# Reading an antibody's interface with a Roadblock/LAMTOR2 protein

Our starting design is an antibody Fv modelled against an archaeal Roadblock/LAMTOR2 domain-containing protein.

Target: MQFGSDLGITNDDIEKISPQITFITSNADIEAIALVSQEGYQIAFSALPQYQVDGDQFCGLASALLMTGRSTIQTLFQEDLSEIIVRAQDGYIVITNAGRLVIVCAGTEIDTLMKTVKVTRIAAKNLFKIFEGR

Starting design: VH: EVQLVESGGGLVQPGGSLRLSCAASGFDIDYYEMHWVRQAPGKGLEWVARIILQLDSTNYADSVKGRFTISADTSKNTAYLQMNSLRAEDTAVYYCARLPISPLRTDKEYWGQGTLVTVSS VL: DIQMTQSPSSLSASVGDRVTITCRASQDISGRLAWYQQKPGKAPKLLIYSASILQSGVPSRFSGSGSGTDFTLTISSLQPEDFATYYCQQGFSSSATFGQGTKVEIK

Co-folded model of the target and the binder:
Amino acid sequence: MQFGSDLGITNDDIEKISPQITFITSNADIEAIALVSQEGYQIAFSALPQYQVDGDQFCGLASALLMTGRSTIQTLFQEDLSEIIVRAQDGYIVITNAGRLVIVCAGTEIDTLMKTVKVTRIAAKNLFKIFEGR
Amino acid sequence: EVQLVESGGGLVQPGGSLRLSCAASGFDIDYYEMHWVRQAPGKGLEWVARIILQLDSTNYADSVKGRFTISADTSKNTAYLQMNSLRAEDTAVYYCARLPISPLRTDKEYWGQGTLVTVSS
Amino acid sequence: DIQMTQSPSSLSASVGDRVTITCRASQDISGRLAWYQQKPGKAPKLLIYSASILQSGVPSRFSGSGSGTDFTLTISSLQPEDFATYYCQQGFSSSATFGQGTKVEIK
């Protein structure tokens, strides 16, 4: 997984982030994963070979959801967005706030959606702890 | 480098118990599905059990449910298989494995060398 | 547990032959199918995952296909080192069951 250099992500940060990404990719039934900034810019992207969309398109779609979801939660509840789940009959996307960054996962097996949600919540909690006070 | 080293195999009587260990190095078992897979002499592979520590999730093959327990100790980076009420048909080489079954894999599979369990009077 | 049935149980072929091994799942497994090669006295080696994706370092003569319940491993031009037993494994359910194996013997 390649990390973008323009977003203030240091090599030390990558060493701390990478184990959480490995945890997600090893334990969730997903076909694509991205990391985006809180502003929606792509930090990193990985997907199956010949995935139907590239990283720019994947992150762009996720950014649109993220901005709208954050605005909705802030307006209605005056709280930080925790996660967005969009599901279809045979596909889903899970967007999870991890503090320093946002985790985006996509899969096609709907019966595994809740496992993906649980796995990404654990990873996000760990990343909140890793980057707290930075 | 990733390594898995099984131990604890041996000869045991029917109805007896044995605990297998799988010492992992080169990775943290907290982050991976850990599996036990066995192979009886001259036979095919049989999946036995899996554990995902951070999810508190364990699963067992129907043939061993109620008799075998998979567990792990993160401080020792070691997975275990407690085998109780052993039967002759449990005789096999037991492999510890880190299997990347998920469709978005970034890692290769790793297997231990195997440890032989013989259940015989 | 999801049952995985391989066919044939064994076969003999000559170097250069095209070899096809099939695997049927007892239910739809959404392409979560792996193929392993095992040589005598060795641990299994992953060849194919997600039904059709070749593992790094595996020769391109190996390929996988299929969907739903029916999957195929193909060796396009059998080589002497391909003498082995081949297993399919489903990764769909929380039980990671294997097929019973297909032994490939070279004439």
């Amino acid at each position: 997984m390649q990390f973008g250099s323009d977003l203030g992500i240091t090599n030390d940060d990558i060493e701390k982030i990478s184990p959480q990404i490995t945890f997600i990719t090893s334990n969730a039934d997903i076909e694509a994963i991205a990391l985006v900034s809180q502003e929606g810019y792509q930090i990193a992207f990985s997907a199956l070979p010949q995935y139907q969309v590239d990283g720019d398109q994947f992150c762009g779609l996720a950014s649109a959801l993220l901005m709208t979801g954050r605005s909705t939660i802030q307006t209605l509840f005056q709280e930080d967005l925790s996660e967005i789940i969009v599901r279809a009959q045979d596909g889903y996307i899970v967007i999870t706030n991890a503090g320093r960054l946002v985790i985006v996962c996509a899969g096609t097996e709907i019966d595994t959606l809740m496992k993906t949600v649980k796995v990404t919540r654990i990873a996000a909690k760990n990343l909140f702890k890793i980057f707290e006070g930075r | 480098e990733v390594q898995l080293v099984e131990s604890g195999g041996g000869l045991v009587q029917p109805g007896g118990s044995l605990r297998l260990s799988c010492a992992a190095s080169g990775f943290d078992i907290d982050y991976y599905e850990m599996h036990w897979v066995r192979q009886a002499p001259g036979k095919g592979l049989e999946w036995v059990a899996r554990i995902i520590l951070q999810l508190d999730s364990t699963n067992y093959a129907d043939s061993v449910k109620g008799r075998f327990t998979i567990s792990a100790d993160t401080s020792k980076n070691t997975a275990y298989l407690q085998m109780n009420s052993l039967r002759a048909e449990d005789t096999a080489v037991y492999y510890c494995a880190r299997l990347p079954i998920s469709p978005l894999r970034t890692d290769k599979e790793y297997w231990g060398q195997g440890t032989l369990v013989t259940v015989s009077s | 547990d999801i049952q995985m049935t391989q066919s044939p149980s064994s076969l003999s072929a000559s170097v250069g032959d095209r070899v096809t091994i099939t695997c049927r799942a007892s239910q739809d497994i959404s392409g979560r199918l792996a193929w392993y090669q095992q040589k005598p006295g060795k641990a299994p080696k992953l060849l194919i995952y997600s039904a059709s994706i070749l593992q790094s370092g595996v020769p391109s003569r190996f390929s996988g296909s299929g969907s739903g319940t029916d999957f195929t491993l193909t060796i396009s031009s059998l080589q002497p080192e391909d003498f082995a037993t081949y297993y399919c494994q489903q990764g769909f359910s929380s039980s990671a069951t294997f097929g019973q194996g297909t032994k490939v013997e070279i004439k």

Every structure and binding change here is computed rather than observed. Numbering runs sequentially along each chain, not by an antibody convention.

Heavy-chain CDR-H1 and CDR-H2 lie against target helices around F23 and I122. In CDR-H3, heavy-chain L104 reaches target I30, I33 and L48. Heavy-chain E33 forms a salt bridge with target K115, and light-chain R32 pairs with target D29 and E31.

## Step 1: heavy-chain E33D

Would heavy-chain E33D, in CDR-H1, leave binding unaffected?

Result: No, predicted binding rises, making this the running best.

The pose shifts, and the shorter acid trades the salt bridge with target K115 for a hydrogen bond to target N27. Heavy-chain L55 gains packing on target F23 and N27, and heavy-chain R50 no longer sits beside the likewise positive K115. Relieving that repulsion may help.

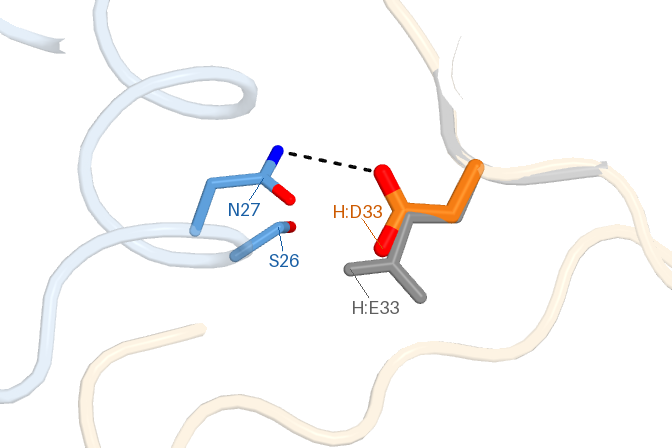
Heavy-chain E33D near target S26 and N27, with the old binder laid onto the new pose (old side chain gray, new orange, target blue). The close-ups each come from a single predicted structure, whose polar contacts are dashed; some don't hold up in repeat predictions, and the text doesn't count them.

## Step 2: heavy-chain Y31G

Does the heavy-chain Y31G variant bind less or more avidly than the running best?

Result: Far less avidly, by prediction.

This CDR-H1 tyrosine rests on target P19 and Q20; with glycine, no reliable pose emerges. Losing the ring probably both uncovers the helix and loosens the loop.

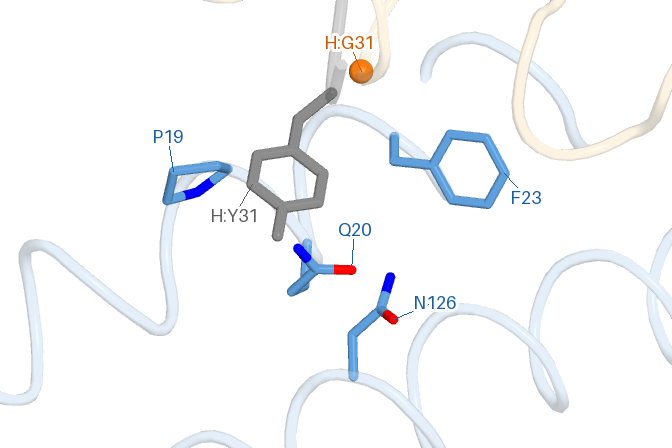
Heavy-chain Y31G beside target P19, Q20, F23 and N126.

## Step 3: heavy-chain I52H

Is heavy-chain I52H, in CDR-H2, a gain-of-affinity change?

Result: No, it reduces predicted affinity.

Histidine keeps isoleucine's contact with target N27 and adds a hydrogen bond there. But the pose moves: heavy-chain D33 loses its bond to N27, and heavy-chain Q54 its bond to target N126. The new bond seems not to repay the disruption.

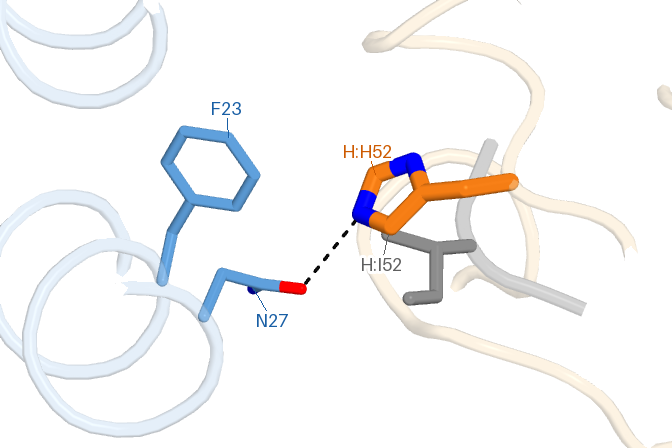
Heavy-chain I52H beside target F23 and N27.

## Step 4: light-chain R32K

Is it true that light-chain R32K, in CDR-L1, leaves binding unaffected?

Result: No, modelled binding drops.

Lysine preserves the salt bridge with target D29 but loses arginine's packing against it. Charge alone appears insufficient; the flat guanidinium group may fit this loop better.

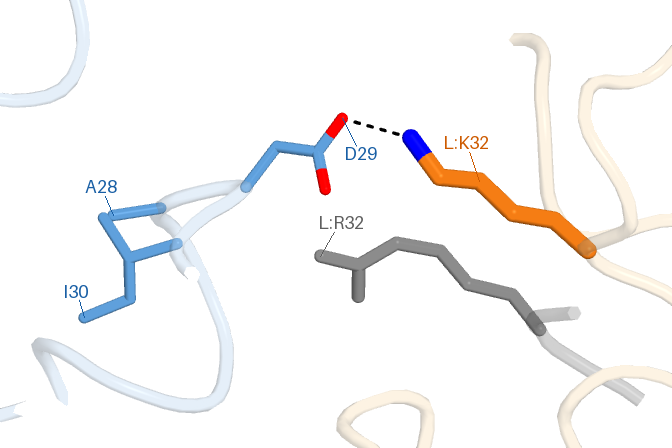
Light-chain R32K beside target A28, D29 and I30.

## Step 5: heavy-chain L104A

Can you tell whether heavy-chain L104A binds less or more avidly than the running best?

Result: Much less avidly, in the model.

Leucine nestles among target T25, I30, E31, A47 and L48, whereas the alanine variant cannot be placed with confidence. A methyl group presumably leaves this largely nonpolar pocket unfilled.

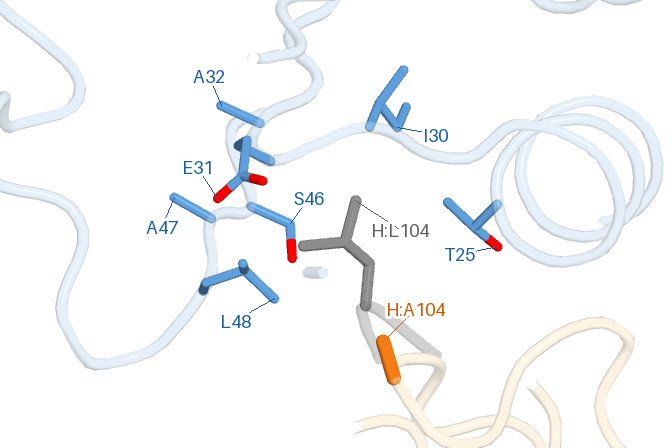
Heavy-chain L104A laid onto the earlier pose, among target T25, I30, E31, A47 and L48.

## Step 6: heavy-chain L104F

Is heavy-chain L104F a gain-of-affinity substitution?

Result: Yes, predicted affinity improves greatly, and we carry it forward alongside E33D.

Phenylalanine keeps leucine's partners and also reaches target strand residues A32, I33 and S46, suggesting that the ring fills the pocket more completely. Nearby, the backbone of heavy-chain I101 gains a hydrogen bond to target S26.

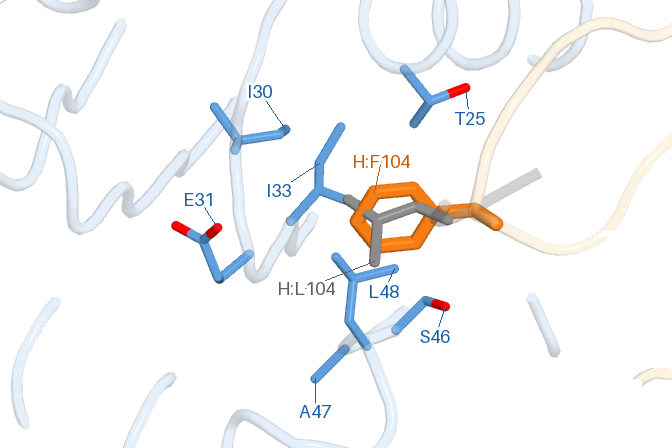
Heavy-chain L104F among target T25, I30, I33, S46 and L48.

## Step 7: heavy-chain S102F

Would binding stay the same with heavy-chain S102F, in CDR-H3?

Result: No, computed binding falls sharply.

Serine tucks against target T25 and hydrogen-bonds to it. Phenylalanine yields no dependable pose, plausibly because it lacks the hydroxyl and crowds the helix end.

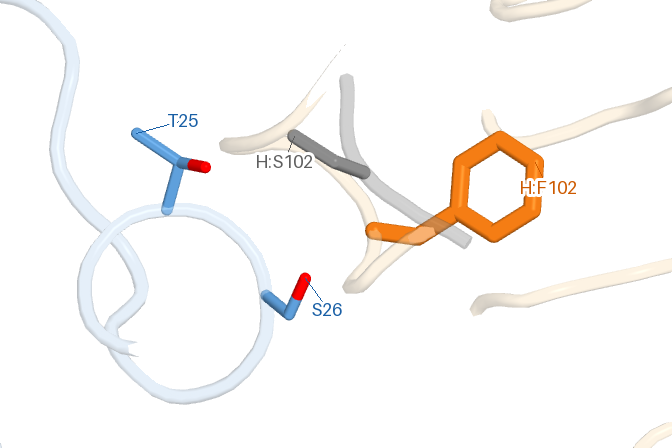
Heavy-chain S102F laid onto the earlier pose, beside target T25 and S26.

## Step 8: heavy-chain D33T and I52F, light-chain R32Q

With heavy-chain D33T and I52F plus light-chain R32Q, is binding less or more avid?

Result: Far less avid, by prediction.

In the running best, heavy-chain D33 grazes target S26 and N27, heavy-chain I52 meets target F23 and N27, and light-chain R32 pairs with target D29. The variant has no convincing pose. Glutamine cannot form that salt bridge, but we cannot single out any one change.

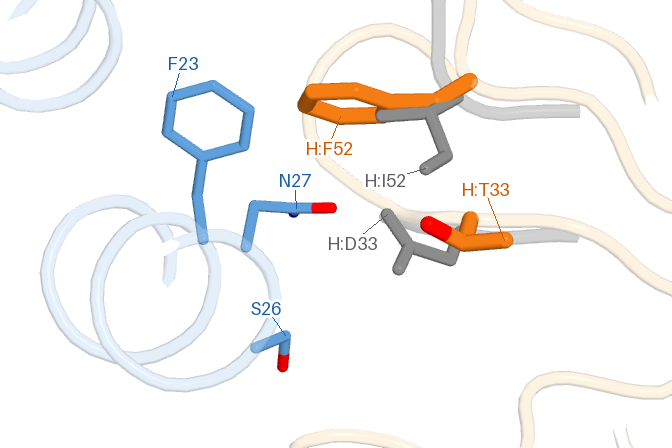
Heavy-chain I52F and D33T laid onto the earlier pose, near target F23, S26 and N27.

## Step 9: heavy-chain I101A

Does heavy-chain I101A, in CDR-H3, gain affinity?

Result: No, expected affinity declines.

Alanine touches target S26, but the backbone hydrogen bond to it disappears. Since that bond uses the main chain, isoleucine may help indirectly, by shaping the loop.

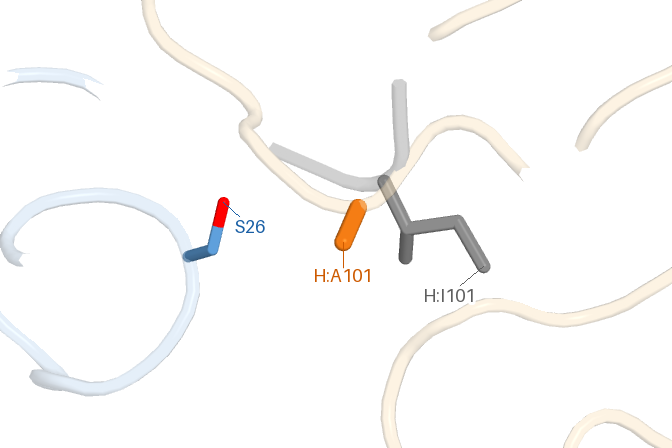
Heavy-chain I101A beside target S26.

## Step 10: light-chain R32Y

Would light-chain R32Y leave binding as it is?

Result: No, predicted binding drops steeply.

The salt bridge with target D29 gives way to glancing contact with target D29, I30 and L48. A neutral ring is apparently a poor partner for this acidic spot.

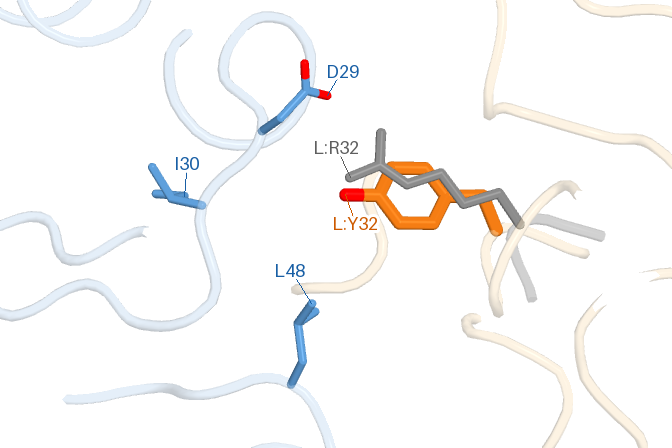
Light-chain R32Y near target D29, I30 and L48.

## Step 11: heavy-chain F104S

Would you say heavy-chain F104S binds less or more avidly than the running best?

Result: Far less avidly, as modelled.

Phenylalanine spans the target pocket from T25 to I33 and L48; serine leaves the pose uncertain. As with alanine, the likely trouble is too little nonpolar bulk.

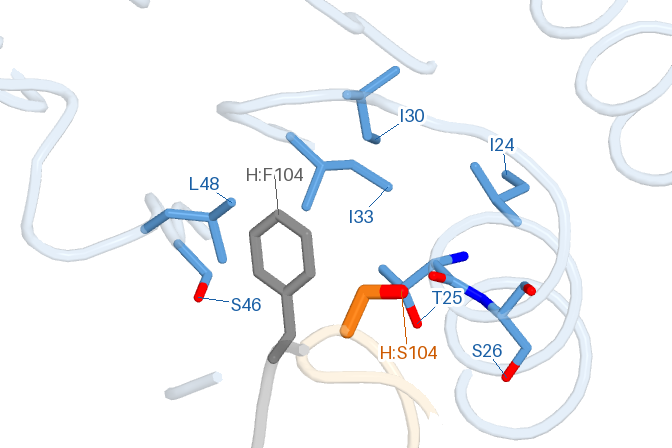
Heavy-chain F104S laid onto the earlier pose, among target T25, I30, I33, S46 and L48.

## Step 12: heavy-chain S102L

Is heavy-chain S102L a gain-of-affinity change?

Result: No, it greatly reduces computed affinity.

Leucine cannot reproduce serine's side-chain hydrogen bonding at target T25, and no trustworthy pose results. The difficulty thus seems to be bulk or a missing hydroxyl, rather than aromaticity.

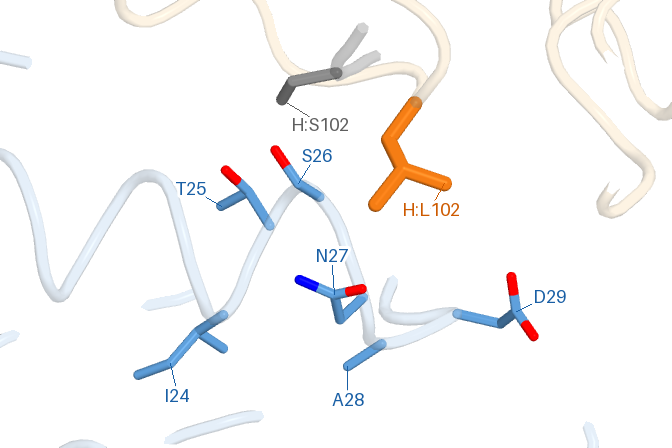
Heavy-chain S102L beside target I24 through D29.

## Step 13: heavy-chain Y31W, D33N and P100N

Is it true that heavy-chain Y31W, D33N and P100N together leave binding unaffected?

Result: No, predicted binding rises, and all three join F104 in the running best.

Where tyrosine only skims the surface, the broader heavy-chain W31 lies across target Q20, F23, I122 and N126, bridging the helices. Heavy-chain N33 turns a faint contact with target N27 into a hydrogen bond. In CDR-H3, heavy-chain N100 brushes target S26, where proline has no lasting contact. The heavy-chain I101 backbone bond to S26 is lost. Tryptophan's reach is a tempting explanation, but no variant isolates it.

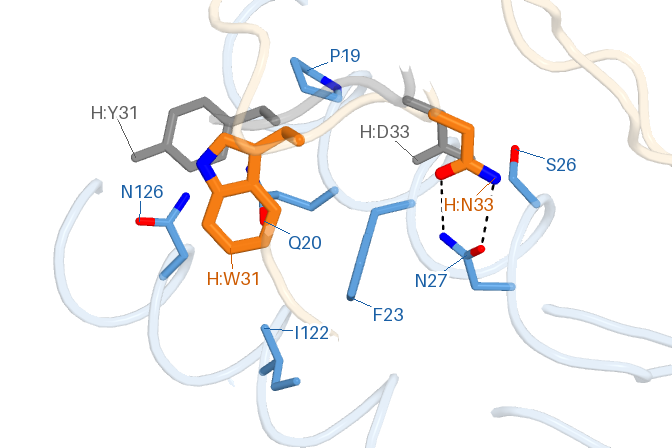
Heavy-chain Y31W and D33N near target Q20, F23, N27, I122 and N126.

## Step 14: heavy-chain S102F

On this new running best, does heavy-chain S102F make binding less or more avid?

Result: Less avid, by prediction.

This time the ring finds a place along target S26 through D29, but serine's hydrogen bond to the target T25 backbone goes, as does heavy-chain P103's contact with target L48. The penalty is milder than before, yet the added packing apparently cannot compensate.

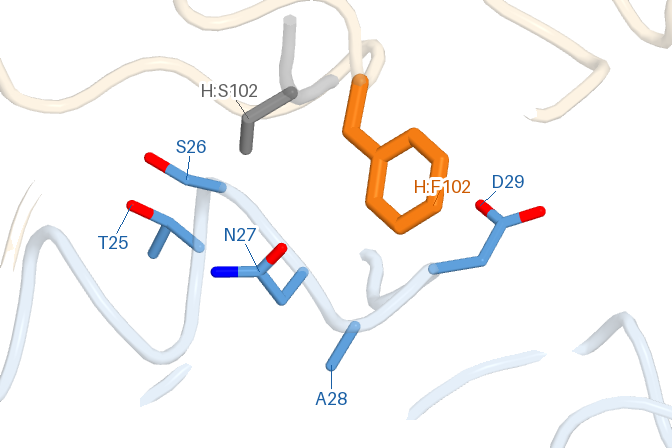
Heavy-chain S102F beside target T25 through D29, with the old binder laid onto the new pose.

## Step 15: heavy-chain I101A

Is heavy-chain I101A a gain-of-affinity change in this setting?

Result: No, predicted affinity is essentially unchanged, and the running best keeps isoleucine.

Alanine settles against target S26, which isoleucine only grazes, while heavy-chain S102 loses its bond to target T25. The backbone bond at stake in step 9 is already absent, perhaps explaining the tolerance.

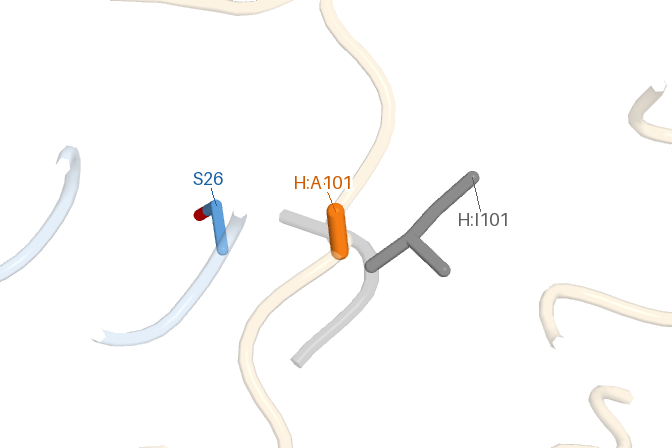
Heavy-chain I101A next to target S26.

## Step 16: light-chain R32Y

Would light-chain R32Y leave this design's binding unaffected?

Result: No, modelled binding drops.

Tyrosine gives up the salt bridge with target D29 and finds no stable contact in return, again suggesting that this position needs positive charge.

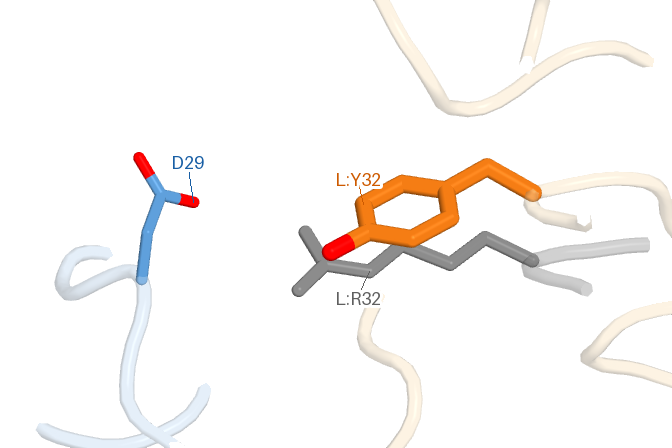
Light-chain R32Y near target D29.

## What does this target want from a binder?

The overall best comes from step 13 and is predicted to bind far better than the start. It carries heavy-chain Y31W, E33N (by way of aspartate), P100N and L104F.

Final design: VH: EVQLVESGGGLVQPGGSLRLSCAASGFDIDWYNMHWVRQAPGKGLEWVARIILQLDSTNYADSVKGRFTISADTSKNTAYLQMNSLRAEDTAVYYCARLNISPFRTDKEYWGQGTLVTVSS VL: DIQMTQSPSSLSASVGDRVTITCRASQDISGRLAWYQQKPGKAPKLLIYSASILQSGVPSRFSGSGSGTDFTLTISSLQPEDFATYYCQQGFSSSATFGQGTKVEIK

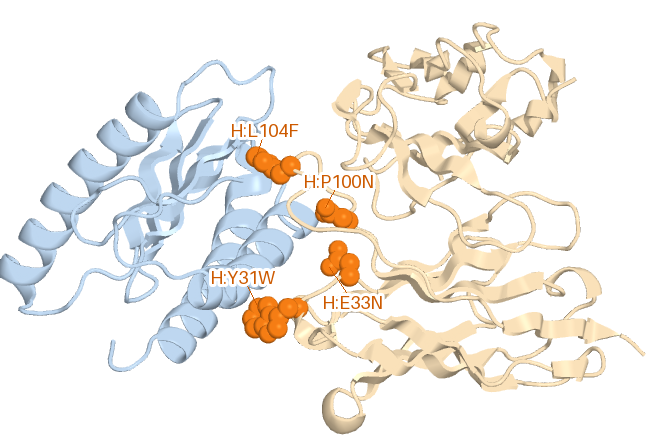
The whole final complex, target pale blue and binder pale orange, with side chains that differ from the start as orange spheres.

The predictions favor a large hydrophobic anchor at heavy-chain 104, in the pocket lined by target I30, I33, A47 and L48, where phenylalanine beats leucine. Alongside it, they favor small, polar serine at heavy-chain 102, bonding to target T25, and arginine at light-chain 32, facing target D29.

Over the helices, they favor an aromatic ring at heavy-chain 31, a short hydrogen-bonding side chain at heavy-chain 33 for target N27, and isoleucine over histidine at heavy-chain 52. Heavy-chain W31, N33 and N100 are supported only as a group.

They argue against small residues at heavy-chain 104, bulky nonpolar ones at heavy-chain 102, glycine at heavy-chain 31, and replacing light-chain R32, even with lysine. The predicted cost of trimming heavy-chain I101 depends on the rest of the design, so judge each change in its setting.